Q: The target is a bacterial antitoxin: MQVDAINIDPEILSGTPVFKGTRVAVKTLFDYIGTGESLKDFLQDFPSVQEKQALDVLQFAGRVVVSEKILLDENSAR

The starting antibody Fv, numbered sequentially along each chain, is: VH: QVQLVQSGAEVKKPGASVKVSCKASGYSFRVAYMHWVRQAPGQGLEWMGYILPFEDEIKYNEKFKGKATMTSDTSASTAYMELSSLRSDDTAVYYCARQVQPGMAFDYWGQGTTVTVSS VL: DIVMTQSPSTLSASVGDRVTITCKASQSISDDLAWYQQKPGKAPKLLISDADSLESGVPSRFSGSGSGTEFTLTISSLQPDDFATYFCQQYKSSEATFGQGTKLEIK

In silico complex, binder last:
Amino acid sequence: MQVDAINIDPEILSGTPVFKGTRVAVKTLFDYIGTGESLKDFLQDFPSVQEKQALDVLQFAGRVVVSEKILLDENSAR
Amino acid sequence: QVQLVQSGAEVKKPGASVKVSCKASGYSFRVAYMHWVRQAPGQGLEWMGYILPFEDEIKYNEKFKGKATMTSDTSASTAYMELSSLRSDDTAVYYCARQVQPGMAFDYWGQGTTVTVSS
Amino acid sequence: DIVMTQSPSTLSASVGDRVTITCKASQSISDDLAWYQQKPGKAPKLLISDADSLESGVPSRFSGSGSGTEFTLTISSLQPDDFATYFCQQYKSSEATFGQGTKLEIK
């Protein structure tokens, strides 16, 4: 379940997940979308991120969120 | 195009307050960090703090706690910094600067607001 | 606090000279370092991010190097437009700190 669009390197933002080939945190995409900013606005503010990378991450997150296994784990998580 | 446009120069007497504005355009104001940096005449750059508007997250340099108050108005895409109890050593140029995310440089700066405090 | 120390404080040079400005951090900042150029009466302008990444539109005569605690800005052949004050800045910490500046003057 690895996403080719994501890189994790201890030397980049202390190991924070970033878009591959950039220093842009994946979290930043979700800060945009989660506050009602558009994908277009995100890509405009972070031109080093390719649209496909952002879409791949969004699609991955969507699969994770609707997964029964993940939803059950979150309900029983401590 | 990213722009940060600051309010005009201010001349104040000791003991007064001043509120400097920084109007942003061309990017998503709510989700980026706005920093304030001062520069006293003939001196270097000194970081004062930041605000992240969508979480109302504010961090002050300890030196400026109680002196500076940072706020924002997301509907106007404007950050504010108020300086209270002005003294002559508060005379400086005050800059706003954008940081799009932690771990990145300050890529866009306002033109600066000169605050002069004189008797 | 991460203290940033620049050297020299003032540098006199001629057009065409190669100049080097050094910035030292009091602790490792990896490569989370920027270089800014500031001309009198103007805001700082970002030249280099991440220690060695040239910002768009910055002439290739500017280069940065270093990691950890020691960093260098180099101008390979000074032009008249390059006489300014230069600042380094760390952004490893959420509390940004700047070097004290290096004034590059015409000889």
């Amino acid at each position: 379940m690895q996403v080719d669009a994501i890189n994790i390197d201890p030397e980049i933002l202390s190991g924070t997940p970033v878009f591959k080939g950039t220093r842009v945190a994946v979290k930043t995409l979700f800060d945009y979308i989660g506050t009602g900013e558009s994908l277009k606005d995100f890509l405009q503010d972070f031109p080093s991120v390719q649209e496909k990378q952002a879409l791949d991450v969004l699609q991955f997150a969507g699969r994770v969120v609707v997964s029964e296994k993940i939803l059950l784990d979150e309900n029983s998580a401590r | 195009q990213v722009q940060l446009v600051q309010s005009g120069a201010e001349v104040k007497k000791p003991g007064a307050s001043v509120k400097v504005s920084c109007k942003a355009s061309g990017y998503s104001f709510r989700v980026a960090y706005m920093h304030w940096v001062r520069q006293a005449p003939g001196q270097g750059l000194e970081w004062m703090g930041y605000i992240l508007p969508f979480e109302d997250e504010i961090k002050y340099n300890e030196k400026f706690k109680g002196k500076a108050t940072m706020t924002s108005d997301t509907s106007a895409s404007t950050a504010y910094m108020e300086l209270s109890s002005l003294r002559s050593d508060d005379t400086a140029v005050y800059y706003c600067a954008r940081q799009v995310q932690p771990g990145m440089a300050f890529d866009y700066w306002g033109q600066g607001t000169t605050v002069t405090v004189s008797s | 606090d991460i203290v940033m120390t620049q050297s020299p404080s003032t540098l006199s040079a001629s057009v065409g000279d190669r100049v080097t400005i050094t910035c030292k951090a009091s602790q490792s900042i990896s490569d989370d370092l920027a270089w800014y150029q500031q001309k009198p009466g103007k805001a700082p302008k970002l030249l280099i991010s991440d220690a060695d990444s040239l910002e768009s539109g910055v002439p290739s005569r500017f280069s940065g190097s270093g990691s950890g605690t020691e960093f260098t800005l180099t101008i390979s052949s000074l032009q008249p437009d390059d006489f300014a004050t230069y600042f380094c800045q760390q952004y490893k910490s959420s509390e940004a700190t700047f070097g004290q500046g290096t004034k590059l003057e015409i000889k």

A: All structures and outcomes here are computed rather than measured, with changes in binding reflecting how a structure prediction model scores each variant's interface.

Q: The first mutant pairs VH V31Y with VH G103E. What happens?

A: V31 rests against target Y32 and T35, and the backbone of G103 hydrogen-bonds to target R23. The mutant ranks far lower than the start. It has no reliable predicted pose, and although both edits add bulk, neither can be singled out.

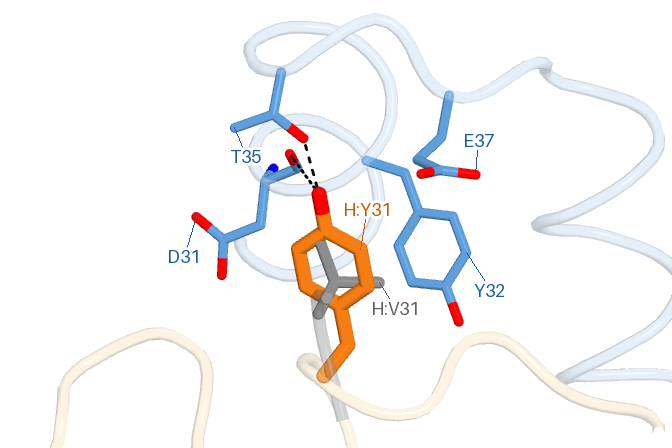
VH V31Y, with the old side chain gray, the new one orange, and target D31, Y32, T35 and E37 blue. These views use one predicted model apiece and draw its polar contacts as dashes; only those that persist from model to model count as bonds in the text.

Q: What about VH G103W alone, at that CDR-H3 contact with target R23?

A: It is far inferior by the score. Its placement is uncertain, but tryptophan may need room that this part of the loop lacks.

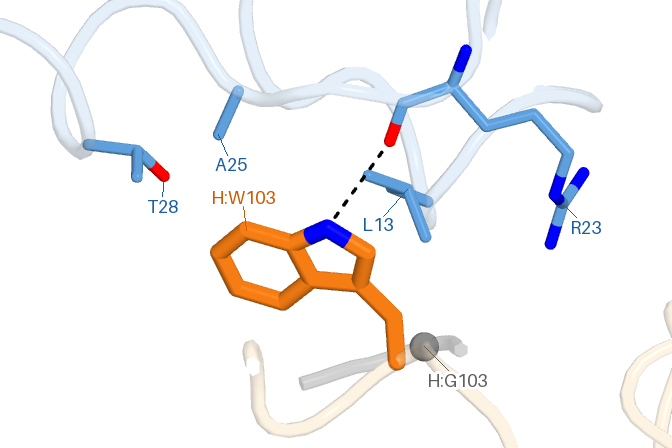
VH G103W with target L13, R23, A25 and T28.

Q: And VH G103D, which puts a smaller, acidic residue by the same arginine?

A: This also ranks far lower, with no dependable pose. A complementary charge apparently cannot make up for losing glycine.

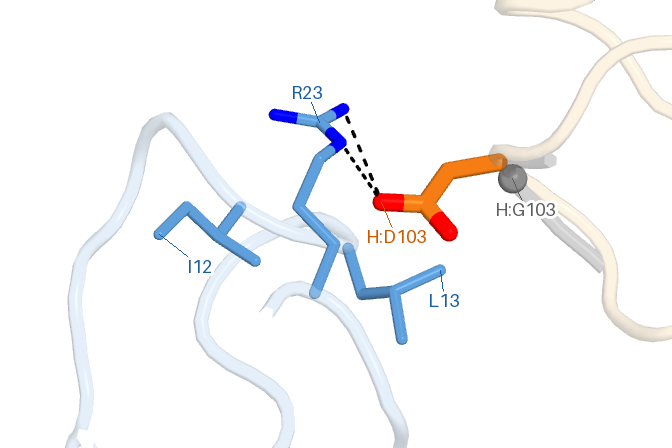
VH G103D with target I12, L13 and R23.

Q: How does VH R98L with VL S30G fare?

A: R98 only grazes target D45, as S30 does target E11. The pair ranks lower. The model cannot place it reliably, and such faint original contacts do not explain the drop.

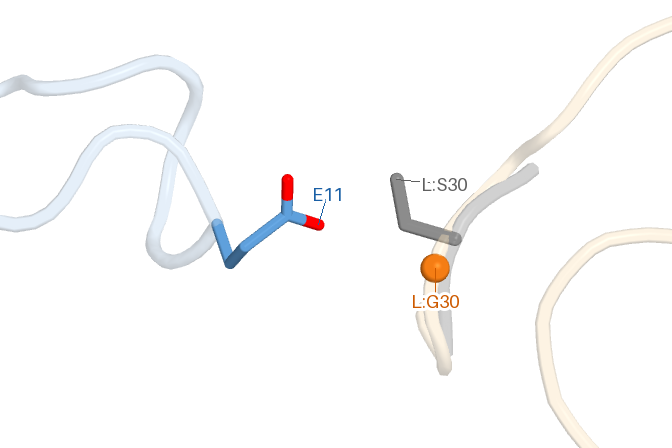
VL S30G with target E11.

Q: What does VH R30T do in CDR-H1?

A: R30 forms a salt bridge with target E37 and a hydrogen bond to the backbone of target T35. Threonine is inferior by the score. Its contacts are uncertain, but a short, neutral side chain presumably gives up the reach and charge that suit this acidic spot.

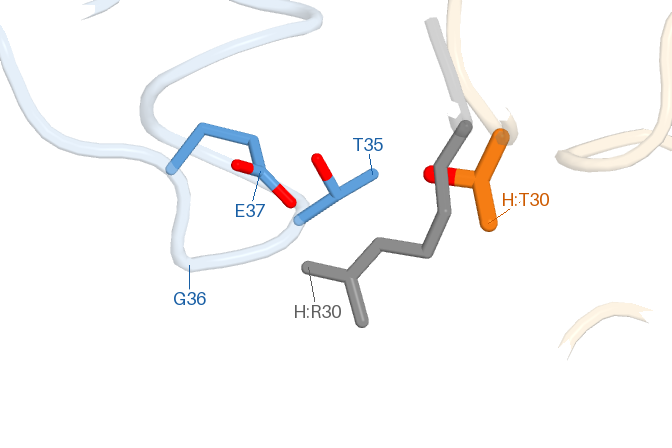
VH R30T with target T35, G36 and E37.

Q: Suppose the glycine bonded to target R23 takes a compact hydrophobic side chain, as in VH G103V?

A: That mutant ranks far lower and has no trustworthy pose. Since aromatic, acidic and branched replacements all fare badly, the loop probably depends on glycine's small size or backbone freedom.

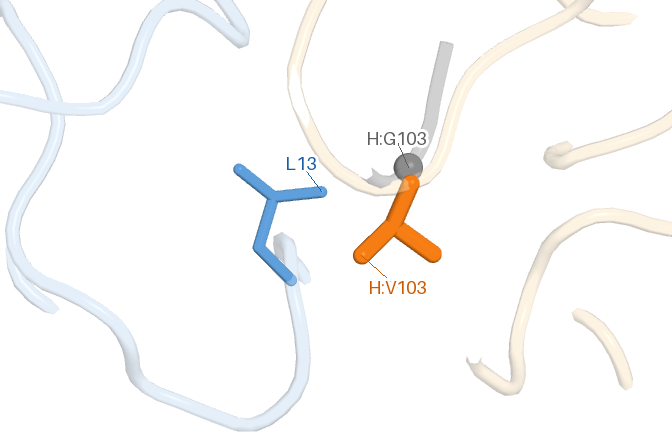
VH G103V with target L13.

Q: What about VH G26Y together with VH S28E?

A: G26 brushes target D45. S28 lies against target Y32 and E37, hydrogen-bonding to E37 and, through its backbone, to target D45. By the score, the mutant is far inferior. No pose is reliable; glutamate might be repelled by those acids, or replacing glycine might distort CDR-H1.

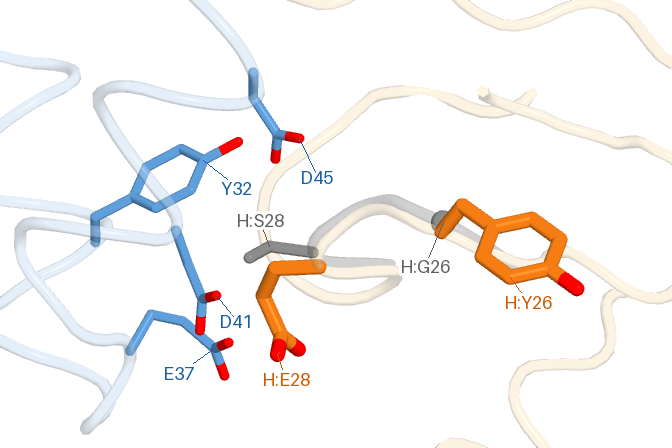
VH S28E and G26Y, laid onto the earlier design's pose, with target Y32, E37, D41 and D45.

Q: And VH Y27F with VH V31L?

A: Y27 has only slight contact with target D45, while V31 sits against target Y32 and T35. This mutant ranks higher and becomes the current lead, carrying both edits forward.

F27 remains marginal, whereas L31 meets target D31, Y32 and E37. Nearby, VH S28 adds a hydrogen bond to target D45, and VH R30 adds one to target T35 and leans on E37, though VH F54 loses contact with target D31. Leucine's longer reach plausibly seats CDR-H1 better, but the two edits are not separated here.

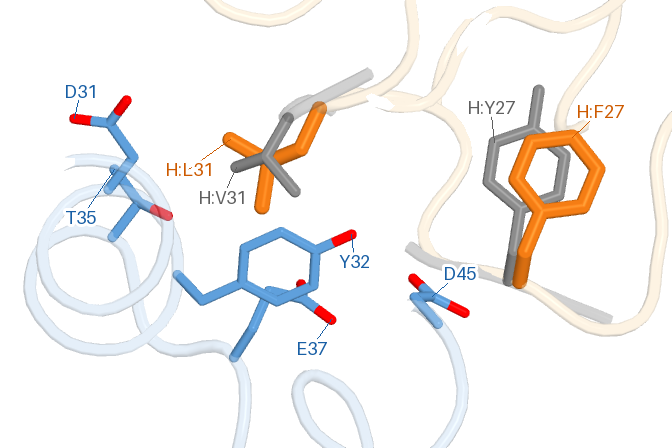
VH V31L and Y27F with target D31, Y32, T35, E37 and D45.

Q: On that lead, what do VH S28D and VH G103L do?

A: S28 touches target Y32 and hydrogen-bonds to target E37 and D45; G103 still bonds to target R23. The result ranks far below the current lead, without a credible pose. Losing glycine could be enough, so any harm from placing aspartate among acids remains a guess.

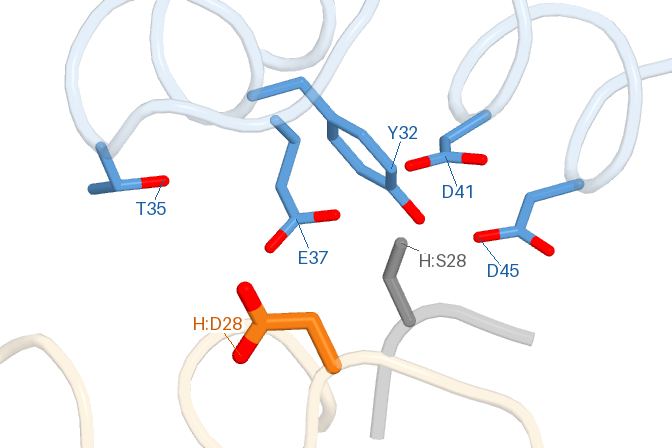
VH S28D with target Y32, T35, E37, D41 and D45.

Q: How about VL D32W in CDR-L1?

A: D32 makes a salt bridge with target R23. The mutant is inferior by the score. Tryptophan spreads over target I12, L13 and R23, but the bridge is gone, as are hydrogen bonds from VH S28 to target D45 and from VH R30 to target T35. VH F54 regains target D31, and VH E55 pairs with target K27 while approaching the like-charged D31. The gains seem not to repay the lost polar contacts.

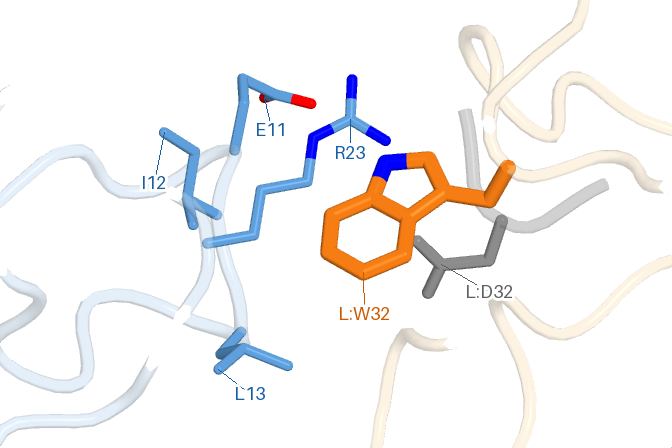
VL D32W with target E11, I12, L13 and R23.

Q: What comes of VH V100L plus VH M104L in CDR-H3?

A: Both old residues lie against target F46, and M104 also meets target R23 and V24. The pair is superior by the score, so both edits join the current lead. L100 reaches target D45 as well as F46, while L104 only skims R23 and F46. Fuller packing at VH 100 may be the reason, though neither edit is tested alone.

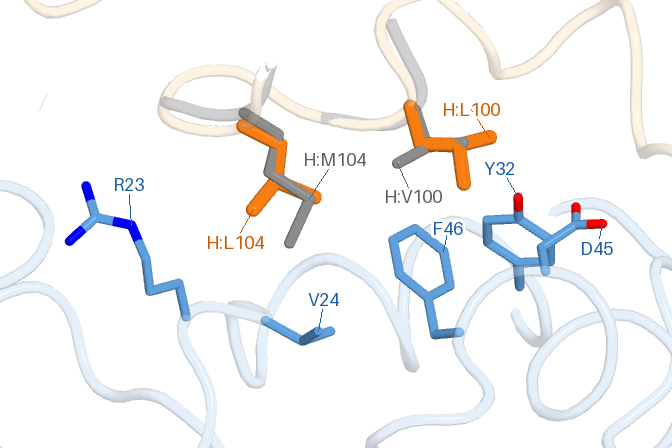
VH M104L and V100L with target R23, V24, Y32, D45 and F46.

Q: What if VH L31V and VH L100V restore the two valines?

A: In the current lead, L31 contacts target Y32 and E37, and L100 contacts target D45 and F46. The reversal ranks far lower. V31 trades target E37 for T35, V100 keeps only F46, and VH R30 loses a hydrogen bond to T35 and its packing against E37. At least one leucine evidently matters, probably through its reach, and both stay.

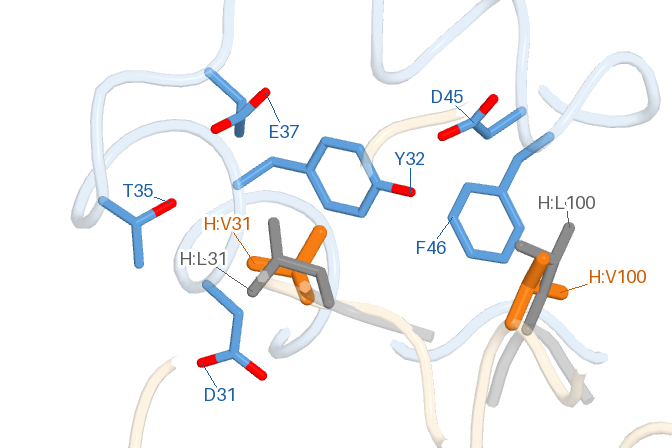
VH L31V and L100V with target D31, Y32, T35, E37, D45 and F46.

Q: And the charge reversal VH E55K in CDR-H2?

A: E55 has no consistent contact with the target. The mutant ranks higher and becomes the current lead. K55 sits near target K27, a like charge that would ordinarily be unfavorable, while VH F54 settles against target D31 again. That packing may help, but the contacts do not clearly explain the gain.

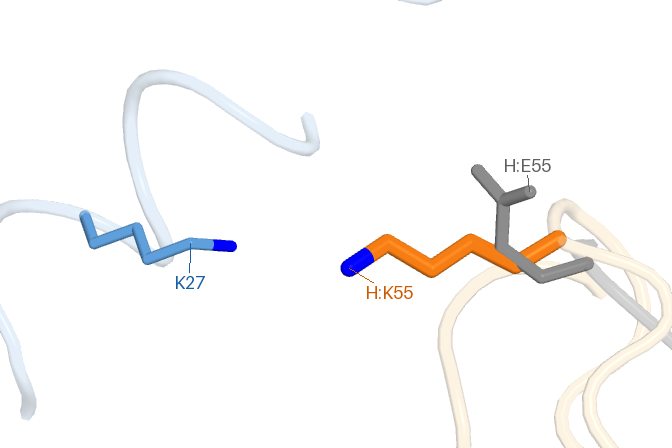
VH E55K with target K27.

Q: What does VH Q101E do?

A: Q101 hydrogen-bonds to target T28 and the backbone of target R23 and A25, and nestles against V24 and A25. Glutamate proves far inferior by the score. It keeps the bonds to A25 and T28, loses the one to R23, and shifts its packing to target T28 and F46. Glutamine's amide can donate a hydrogen bond to a backbone carbonyl and a carboxylate cannot, which likely matters, as may the cost of burying a charge.

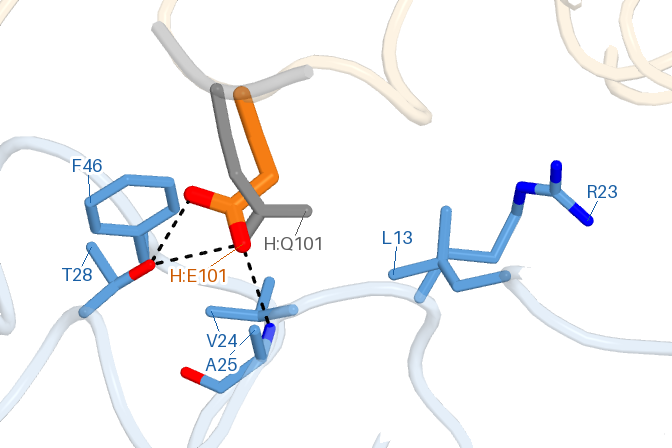
VH Q101E with target L13, R23, V24, A25, T28 and F46.

Q: How about VL D32E, lengthening the acid that pairs with target R23?

A: It ranks about level with the current lead and is not kept. E32 only brushes target L13 and R23, and VH G103 loses its bond to R23, but VL D31 picks up a salt bridge to that arginine. The neighboring acid may be compensating.

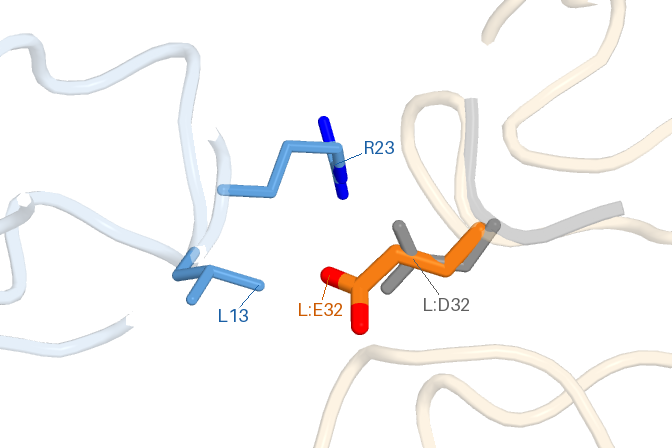
VL D32E with target L13 and R23.

Q: And VH F54Y?

A: F54 rests on target D31 and T35. The score is essentially unchanged, and phenylalanine stays. Tyrosine keeps only the T35 contact, so its hydroxyl appears to add little.

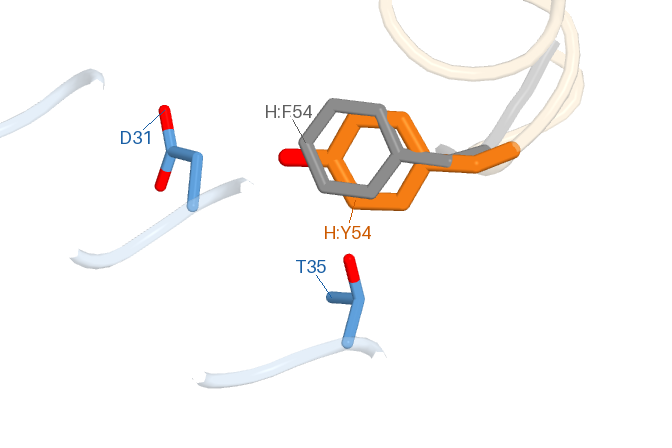
VH F54Y with target D31 and T35.

Q: Which design is best overall?

A: The one with VH Y27F, V31L, E55K, V100L and M104L, which ranks far higher than the start and has a confidently predicted interface. Its sequence is: VH: QVQLVQSGAEVKKPGASVKVSCKASGFSFRLAYMHWVRQAPGQGLEWMGYILPFKDEIKYNEKFKGKATMTSDTSASTAYMELSSLRSDDTAVYYCARQLQPGLAFDYWGQGTTVTVSS VL: DIVMTQSPSTLSASVGDRVTITCKASQSISDDLAWYQQKPGKAPKLLISDADSLESGVPSRFSGSGSGTEFTLTISSLQPDDFATYFCQQYKSSEATFGQGTKLEIK

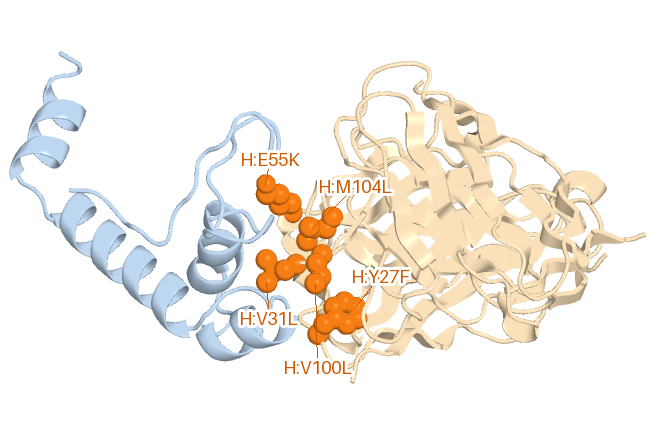
The whole final complex, with the target pale blue, the binder pale orange, and side chains that differ from the start as orange spheres.

Q: What does this target want from a binder?

A: Around target R23 to T28, the predictions favor glutamine's amide at VH 101, glycine at VH 103, and acids at VL 32 and VL 50 facing R23, although VL 50 is never varied. Near target T35, E37 and D45, they favor a long, positive arginine at VH 30 and probably a small hydrogen-bonding serine at VH 28.

Leucines at VH 31 and VH 100, against target Y32 and F46 respectively, are preferred as a pair over valines. VH 54 accepts phenylalanine or tyrosine, and lysine outranks glutamate at VH 55 for unclear reasons. The predictions argue against a side chain at VH 103, an acid at VH 101, threonine at VH 30, tryptophan at VL 32 and, less certainly, acids at VH 28.